The target is a transcription factor zinc-finger domain-containing protein, possibly just one domain of it.

Target sequence: MCPVCGYDLDFEPWSGKRASHDNCPSCGIEFGYHDVPAASGAKGSREEIYLKWREKWVSDGMKWSISEWSRPSNWDPMEQLKQIKRGLR

Starting nanobody, numbered sequentially along its chain: QVQLVESGGGLVQPGGSLRLSCAASGFKFDLYMINWYRQVPGQGLEWVTSIIVDGFPFYADSVKGRFTVSRDNPKSTVSLQMNSLKPEDTGVYYCMAIQSGGTGEKHWGQGTQVTVSS

All structures and effects on binding here come from computation, not experiment.

In the first trial, swap in Ile52 to Phe in CDR2 and the nanobody ends up a weaker predicted binder than the starting design, our reference. Ile52 rests on the target's Met78, and the ring also reaches Met62 and Leu81. But the binder's Asp54 loses its salt bridge to target Lys85 and approaches the like-charged Glu79, while binder Phe58 leaves target Val58. The extra bulk seems to unsettle its neighbours.

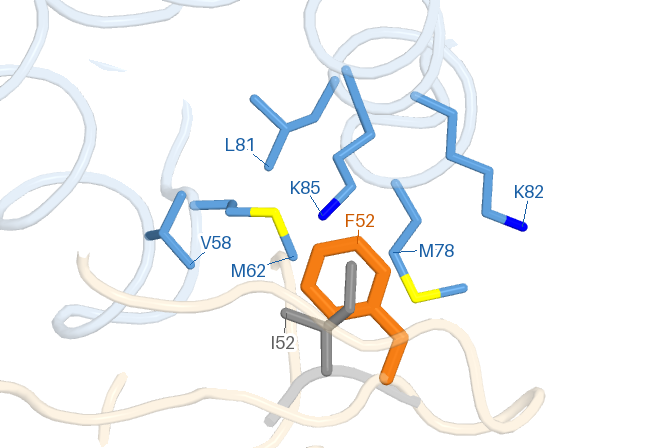
Ile52 to Phe, with the old side chain gray, the new one orange, and target residues including Met62, Met78 and Leu81 blue. Dashes in these pictures mark polar contacts in a single prediction; the discussion ignores those that don't recur across predictions.

With Phe56 to Leu and Phe58 to Tyr in CDR2, plus Gly101 to His in CDR3, predicted binding appears greatly diminished. In the reference, Phe56 lies against the target's Lys85, Leu88 and Arg89, Phe58 covers target Val58, and Gly101 makes a backbone hydrogen bond with target Gly61. The variant cannot be placed reliably, and no single substitution can be blamed.

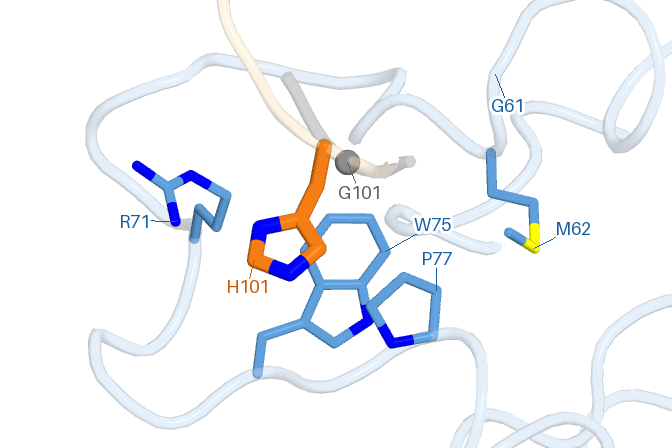
Gly101 to His near target Gly61, Met62 and Trp75.

The computed outcome of Gly101 to Trp with Gly104 to Ala, both in CDR3, is a large loss of binding. No dependable pose emerges. Gly104 only grazes the target's Lys63, whereas Gly101 meets the target's loop backbone to backbone, an approach that a large side chain could obstruct.

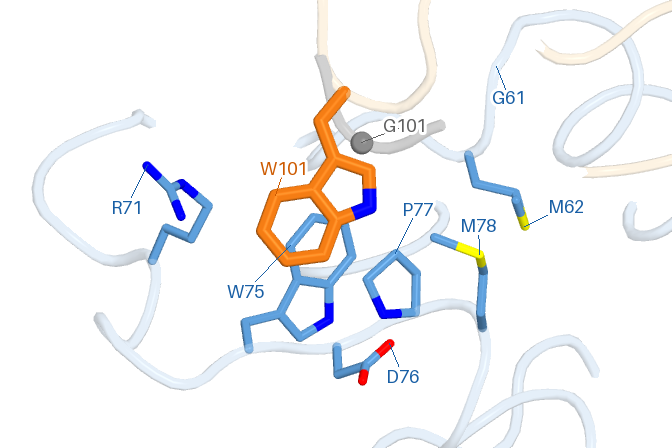
Gly101 to Trp near target Gly61, Trp75 and Pro77.

Compared with the reference, the binder carrying Ile52 to Met and Asp54 to Glu shows a steep drop in predicted affinity. Both original residues touch the target's Met78, and Asp54 pairs with its Lys85. The replacements keep their chemical character but are longer and more flexible, which may spoil the fit, though the pose is too uncertain to tell.

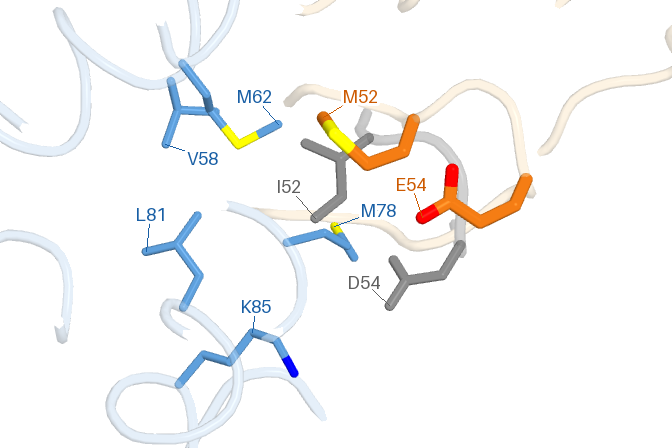
Ile52 to Met and Asp54 to Glu near target Met78 and Lys85.

The variant with Phe56 to Val and, in CDR3, Ile98 to His is predicted to bind far worse and is dropped. Valine offers less surface to the target's Lys85, Leu88 and Arg89, and histidine puts a polar ring where isoleucine meets target Asp60 and Gly61. Either could explain why no convincing complex forms in the model.

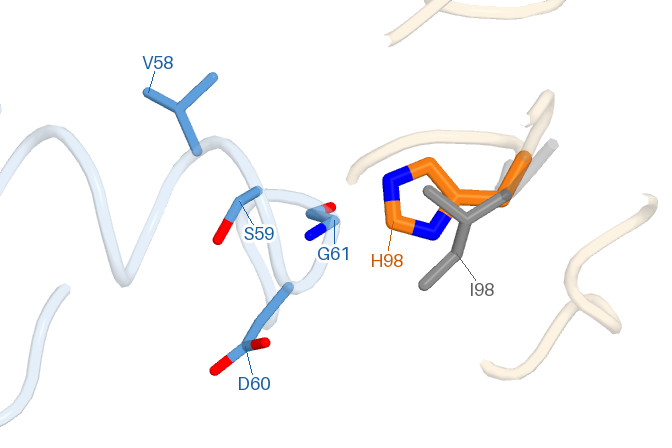
Ile98 to His near target Asp60 and Gly61.

Swap in Asn35 to Ser in CDR1 and the model gives a much weaker binder, with no settled pose. Asn35 sits against the target's helical Ser59 and hydrogen-bonds to its backbone. Serine is polar too, but probably too short to reach. Since this substitution stands alone, it is good evidence that the position matters.

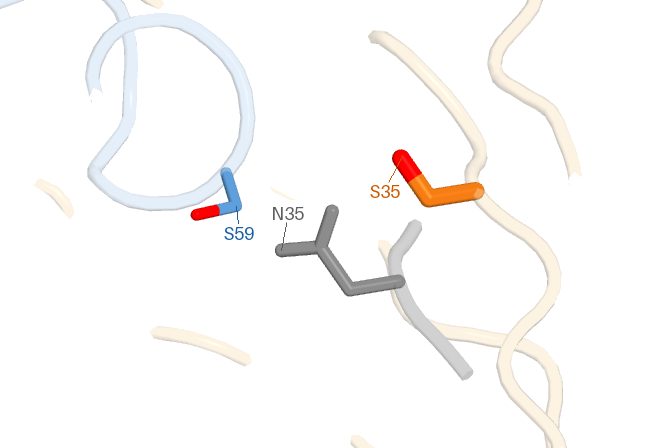
Asn35 to Ser beside target Ser59.

In the presence of Val53 to Asn in CDR2, Phe56 to Asn and Ile98 to Pro, modelled binding appears diminished. Asn53 still touches the target's Met78, but the other new residues give up their predecessors' contacts. The binder shifts, gaining contact with target Arg54, Met62 and Lys82 while its Asn35 leaves Ser59. The new contacts apparently do not repay the lost ones.

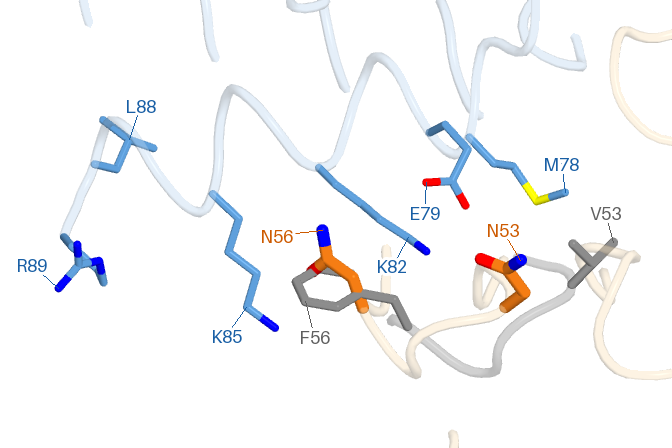
Val53 to Asn and Phe56 to Asn near target Met78, Lys85, Leu88 and Arg89.

The predicted outcome of Met33 to Arg in CDR1 is a severe loss of binding. Methionine lies on the target's Val58 and Gly61, while the arginine variant has no trustworthy placement. This largely nonpolar patch probably cannot compensate for burying a charge.

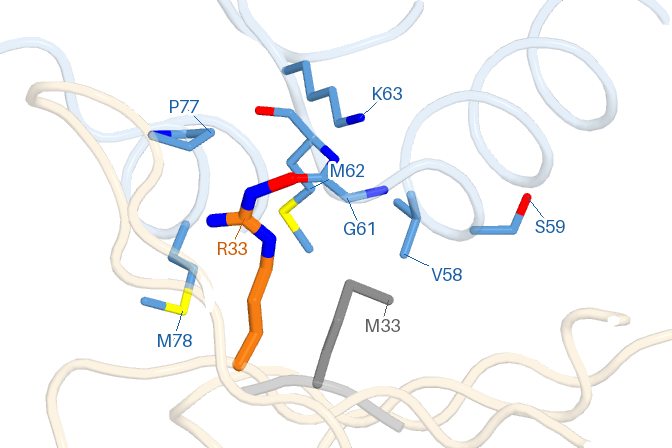
Met33 to Arg near target Val58, Gly61 and Met62.

Against the reference, the binder carrying Met33 to Leu and, in CDR3, Glu105 to Val shows a gain in predicted affinity. Leu33 keeps the target's Gly61 but lets go of Val58, and position 105 has no lasting contact before or after. The binder's framework Asp61 no longer sits near target Glu55, which may relieve repulsion. Neither substitution can take sole credit, and both enter the new reference.

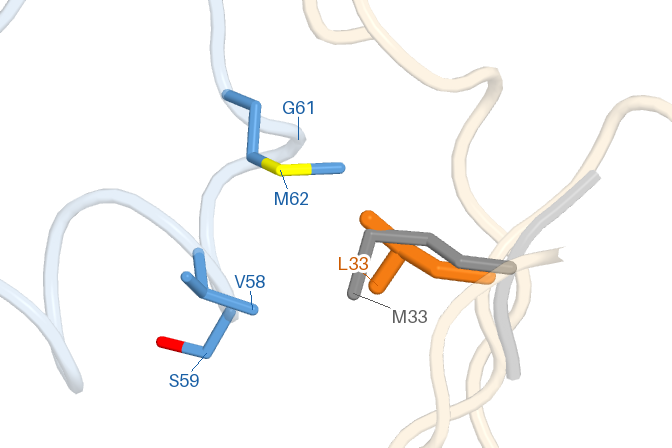
Met33 to Leu near target Val58 and Gly61.

The variant with Leu33 to Gly and Ile98 to Leu binds far worse in the prediction and is set aside. Both positions border the target's Gly61 in the reference. Removing one side chain and rebranching the other could leave a gap, but there is no reliable pose to confirm it.

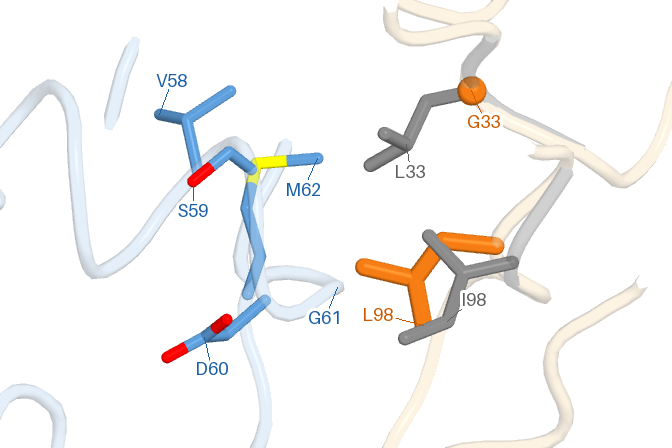
Ile98 to Leu and Leu33 to Gly, laid onto the reference pose near target Val58, Asp60 and Gly61.

Swap in Leu33 to Met with Gln99 to Tyr in CDR3 and the result is a much weaker predicted binder. Methionine regains the target's Val58, but binder Asp61 is again close to target Glu55. Tyr99, like glutamine, only brushes target Gly61. The returning repulsion may contribute, but these contacts do not explain so large a loss.

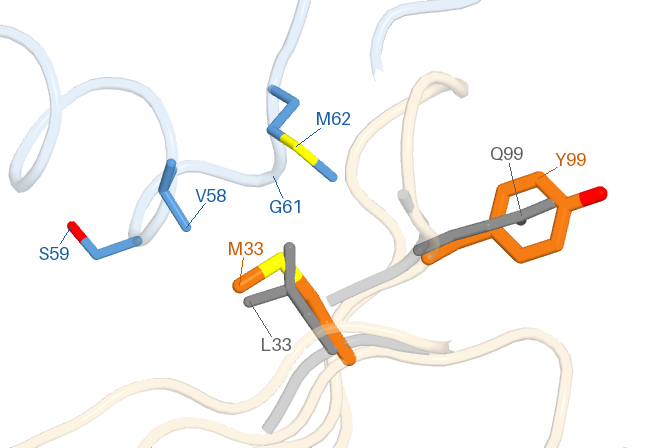
Leu33 to Met and Gln99 to Tyr near target Val58 and Gly61.

With Lys28 to Thr in CDR1, Phe58 to Tyr, and Ser100 to Pro in CDR3, predicted binding appears enhanced. Position 28 stays off the interface. Where Phe58 touches the target's Arg54 and Val58, tyrosine also reaches Leu51, Glu55 and Arg86, and hydrogen-bonds to the Arg86 backbone, presumably through its hydroxyl. Pro100 settles onto target Met62 and Met78, which serine only skims, and may stiffen CDR3.

Nearby, binder Leu33 moves from target Gly61 to Val58 and Met62. Binder Asp54 leaves Met78 and forms a salt bridge with target Arg86, and binder Phe56 leaves Lys85. All three substitutions pass into the reference, their shares unresolved. Tyr58 also featured in the second trial, so a set that fares badly can contain a residue that works in other company.

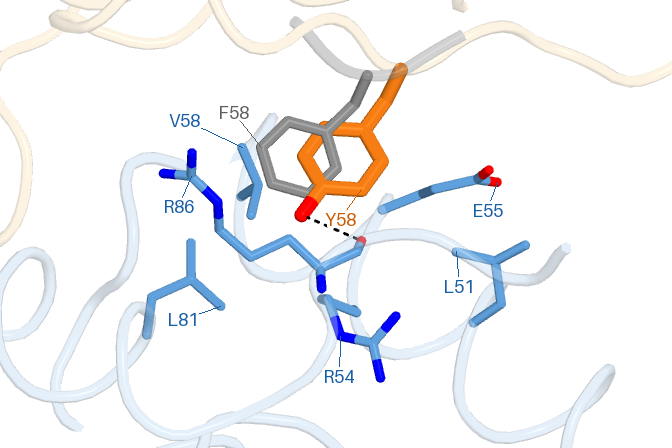
Phe58 to Tyr near target Leu51, Arg54, Glu55, Val58 and Arg86.

The modelled outcome of Tyr58 to His with Gly104 to Phe is a large loss of binding, leaving the pose undetermined. The shorter histidine may be unable to span the target's helix and reach Arg86 as tyrosine does. Phe104 could also crowd target Lys63.

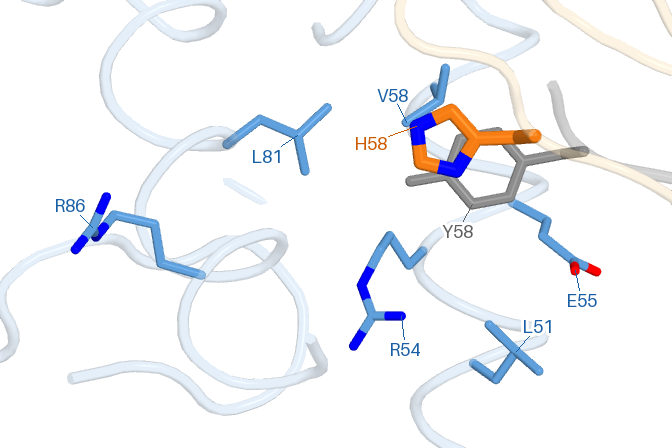
Tyr58 to His near target Arg54, Val58 and Arg86.

Relative to the reference, the binder carrying Leu33 to Phe and Asp54 to Ser shows a sharp fall in computed affinity. Phe33 adds the target's Gly61 and Met78 to leucine's contacts, and binder Lys106 pairs with target Asp60. However, Ser54 cannot keep the salt bridge to target Arg86, and binder Tyr58 loses both Arg86 and Leu51. The hold on Arg86 appears to be worth more than the added contacts.

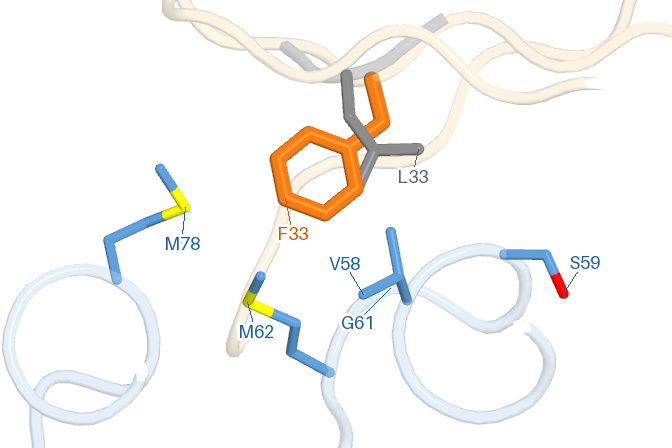
Leu33 to Phe near target Val58, Gly61, Met62 and Met78.

The variant with Ser50 to Asp in CDR2, Gly101 to Glu and Gly104 to His is expected to bind far worse and is discarded. It yields no credible pose. Ser50 lies at the edge of the target's Val58 and Ser59, where a charge might be partly buried, and Glu101 may hinder the backbone pairing with target Gly61.

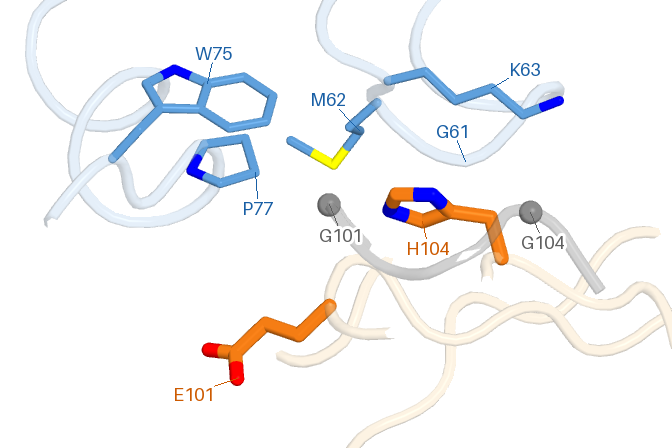
Gly104 to His and Gly101 to Glu, laid onto the reference pose near target Gly61, Met62 and Lys63.

Swap in Phe56 to Tyr, Gln99 to Leu and Gly104 to Tyr and the binder ends up far weaker by prediction. Tyr56 stays on the target's Arg86 and adds a hydrogen bond to the Gly87 backbone. Tyr104 gains contact with target Gly61 and Lys63, while position 99 remains marginal. Yet binder Tyr58 loses Arg86 and binder Leu33 loses Met62, suggesting that gains at the rim come at the expense of more valuable contacts.

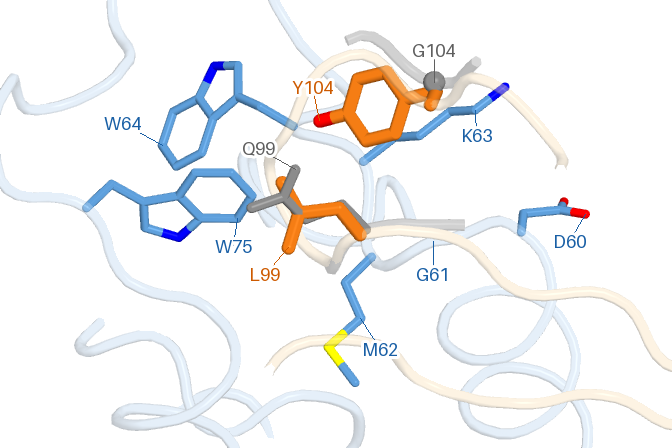
Gly104 to Tyr and Gln99 to Leu near target Gly61 and Lys63.

In the presence of Ile52 to Leu, computed binding appears enhanced, and the variant becomes the reference. Leucine keeps the target's Met78 and also reaches Val58. It has the same size as isoleucine but branches farther from the backbone, which seems to let it bridge these residues without the disturbance seen with phenylalanine.

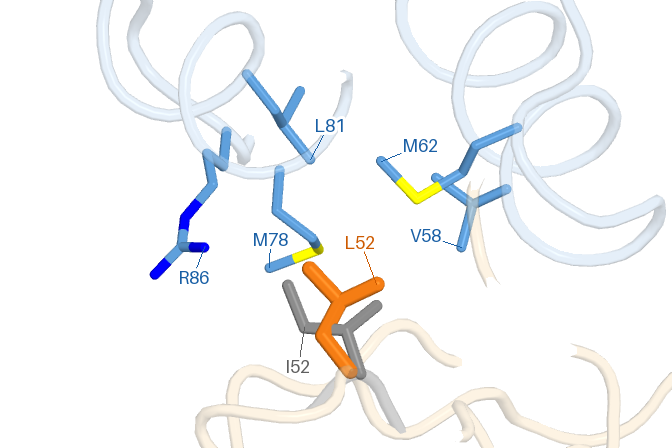
Ile52 to Leu near target Val58 and Met78.

This design is the best overall, with a confidently modelled interface and far stronger predicted binding than the start. It carries Lys28 to Thr, Met33 to Leu, Ile52 to Leu, Phe58 to Tyr, Ser100 to Pro and Glu105 to Val.

Final sequence: QVQLVESGGGLVQPGGSLRLSCAASGFTFDLYLINWYRQVPGQGLEWVTSILVDGFPYYADSVKGRFTVSRDNPKSTVSLQMNSLKPEDTGVYYCMAIQPGGTGVKHWGQGTQVTVSS

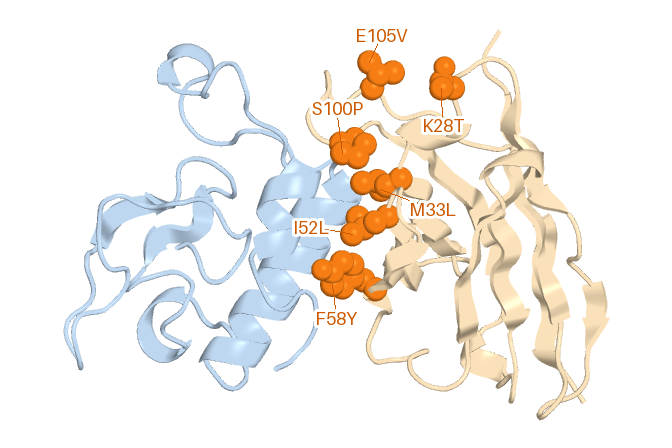
The whole final complex, with the target pale blue, the binder pale orange, and side chains that differ from the start as orange spheres.

The predictions favor moderately sized nonpolar side chains over the target's Val58, Met62 and Met78, supplied by the binder's Leu33, Leu52, Val53 and Pro100. They favor engaging target Arg86 with an acid at binder position 54, phenylalanine at 56, and a tyrosine at 58 that also lies along the target's helix. Binder Asn35 should keep its hydrogen bond to the target's Ser59 backbone. Binder Gly101 pairs with the backbone of target Gly61 and Met62, with Ile98 alongside. In the framework, Trp47 rests on target Glu55 and Asp61 forms a salt bridge with target Lys52.

The models argue against arginine at binder position 33, serine at 35, phenylalanine at 52, and additions that pull Tyr58 away from target Arg86. Replacing Gly101 or Gly104 also looks risky, although those substitutions are only ever tested alongside others.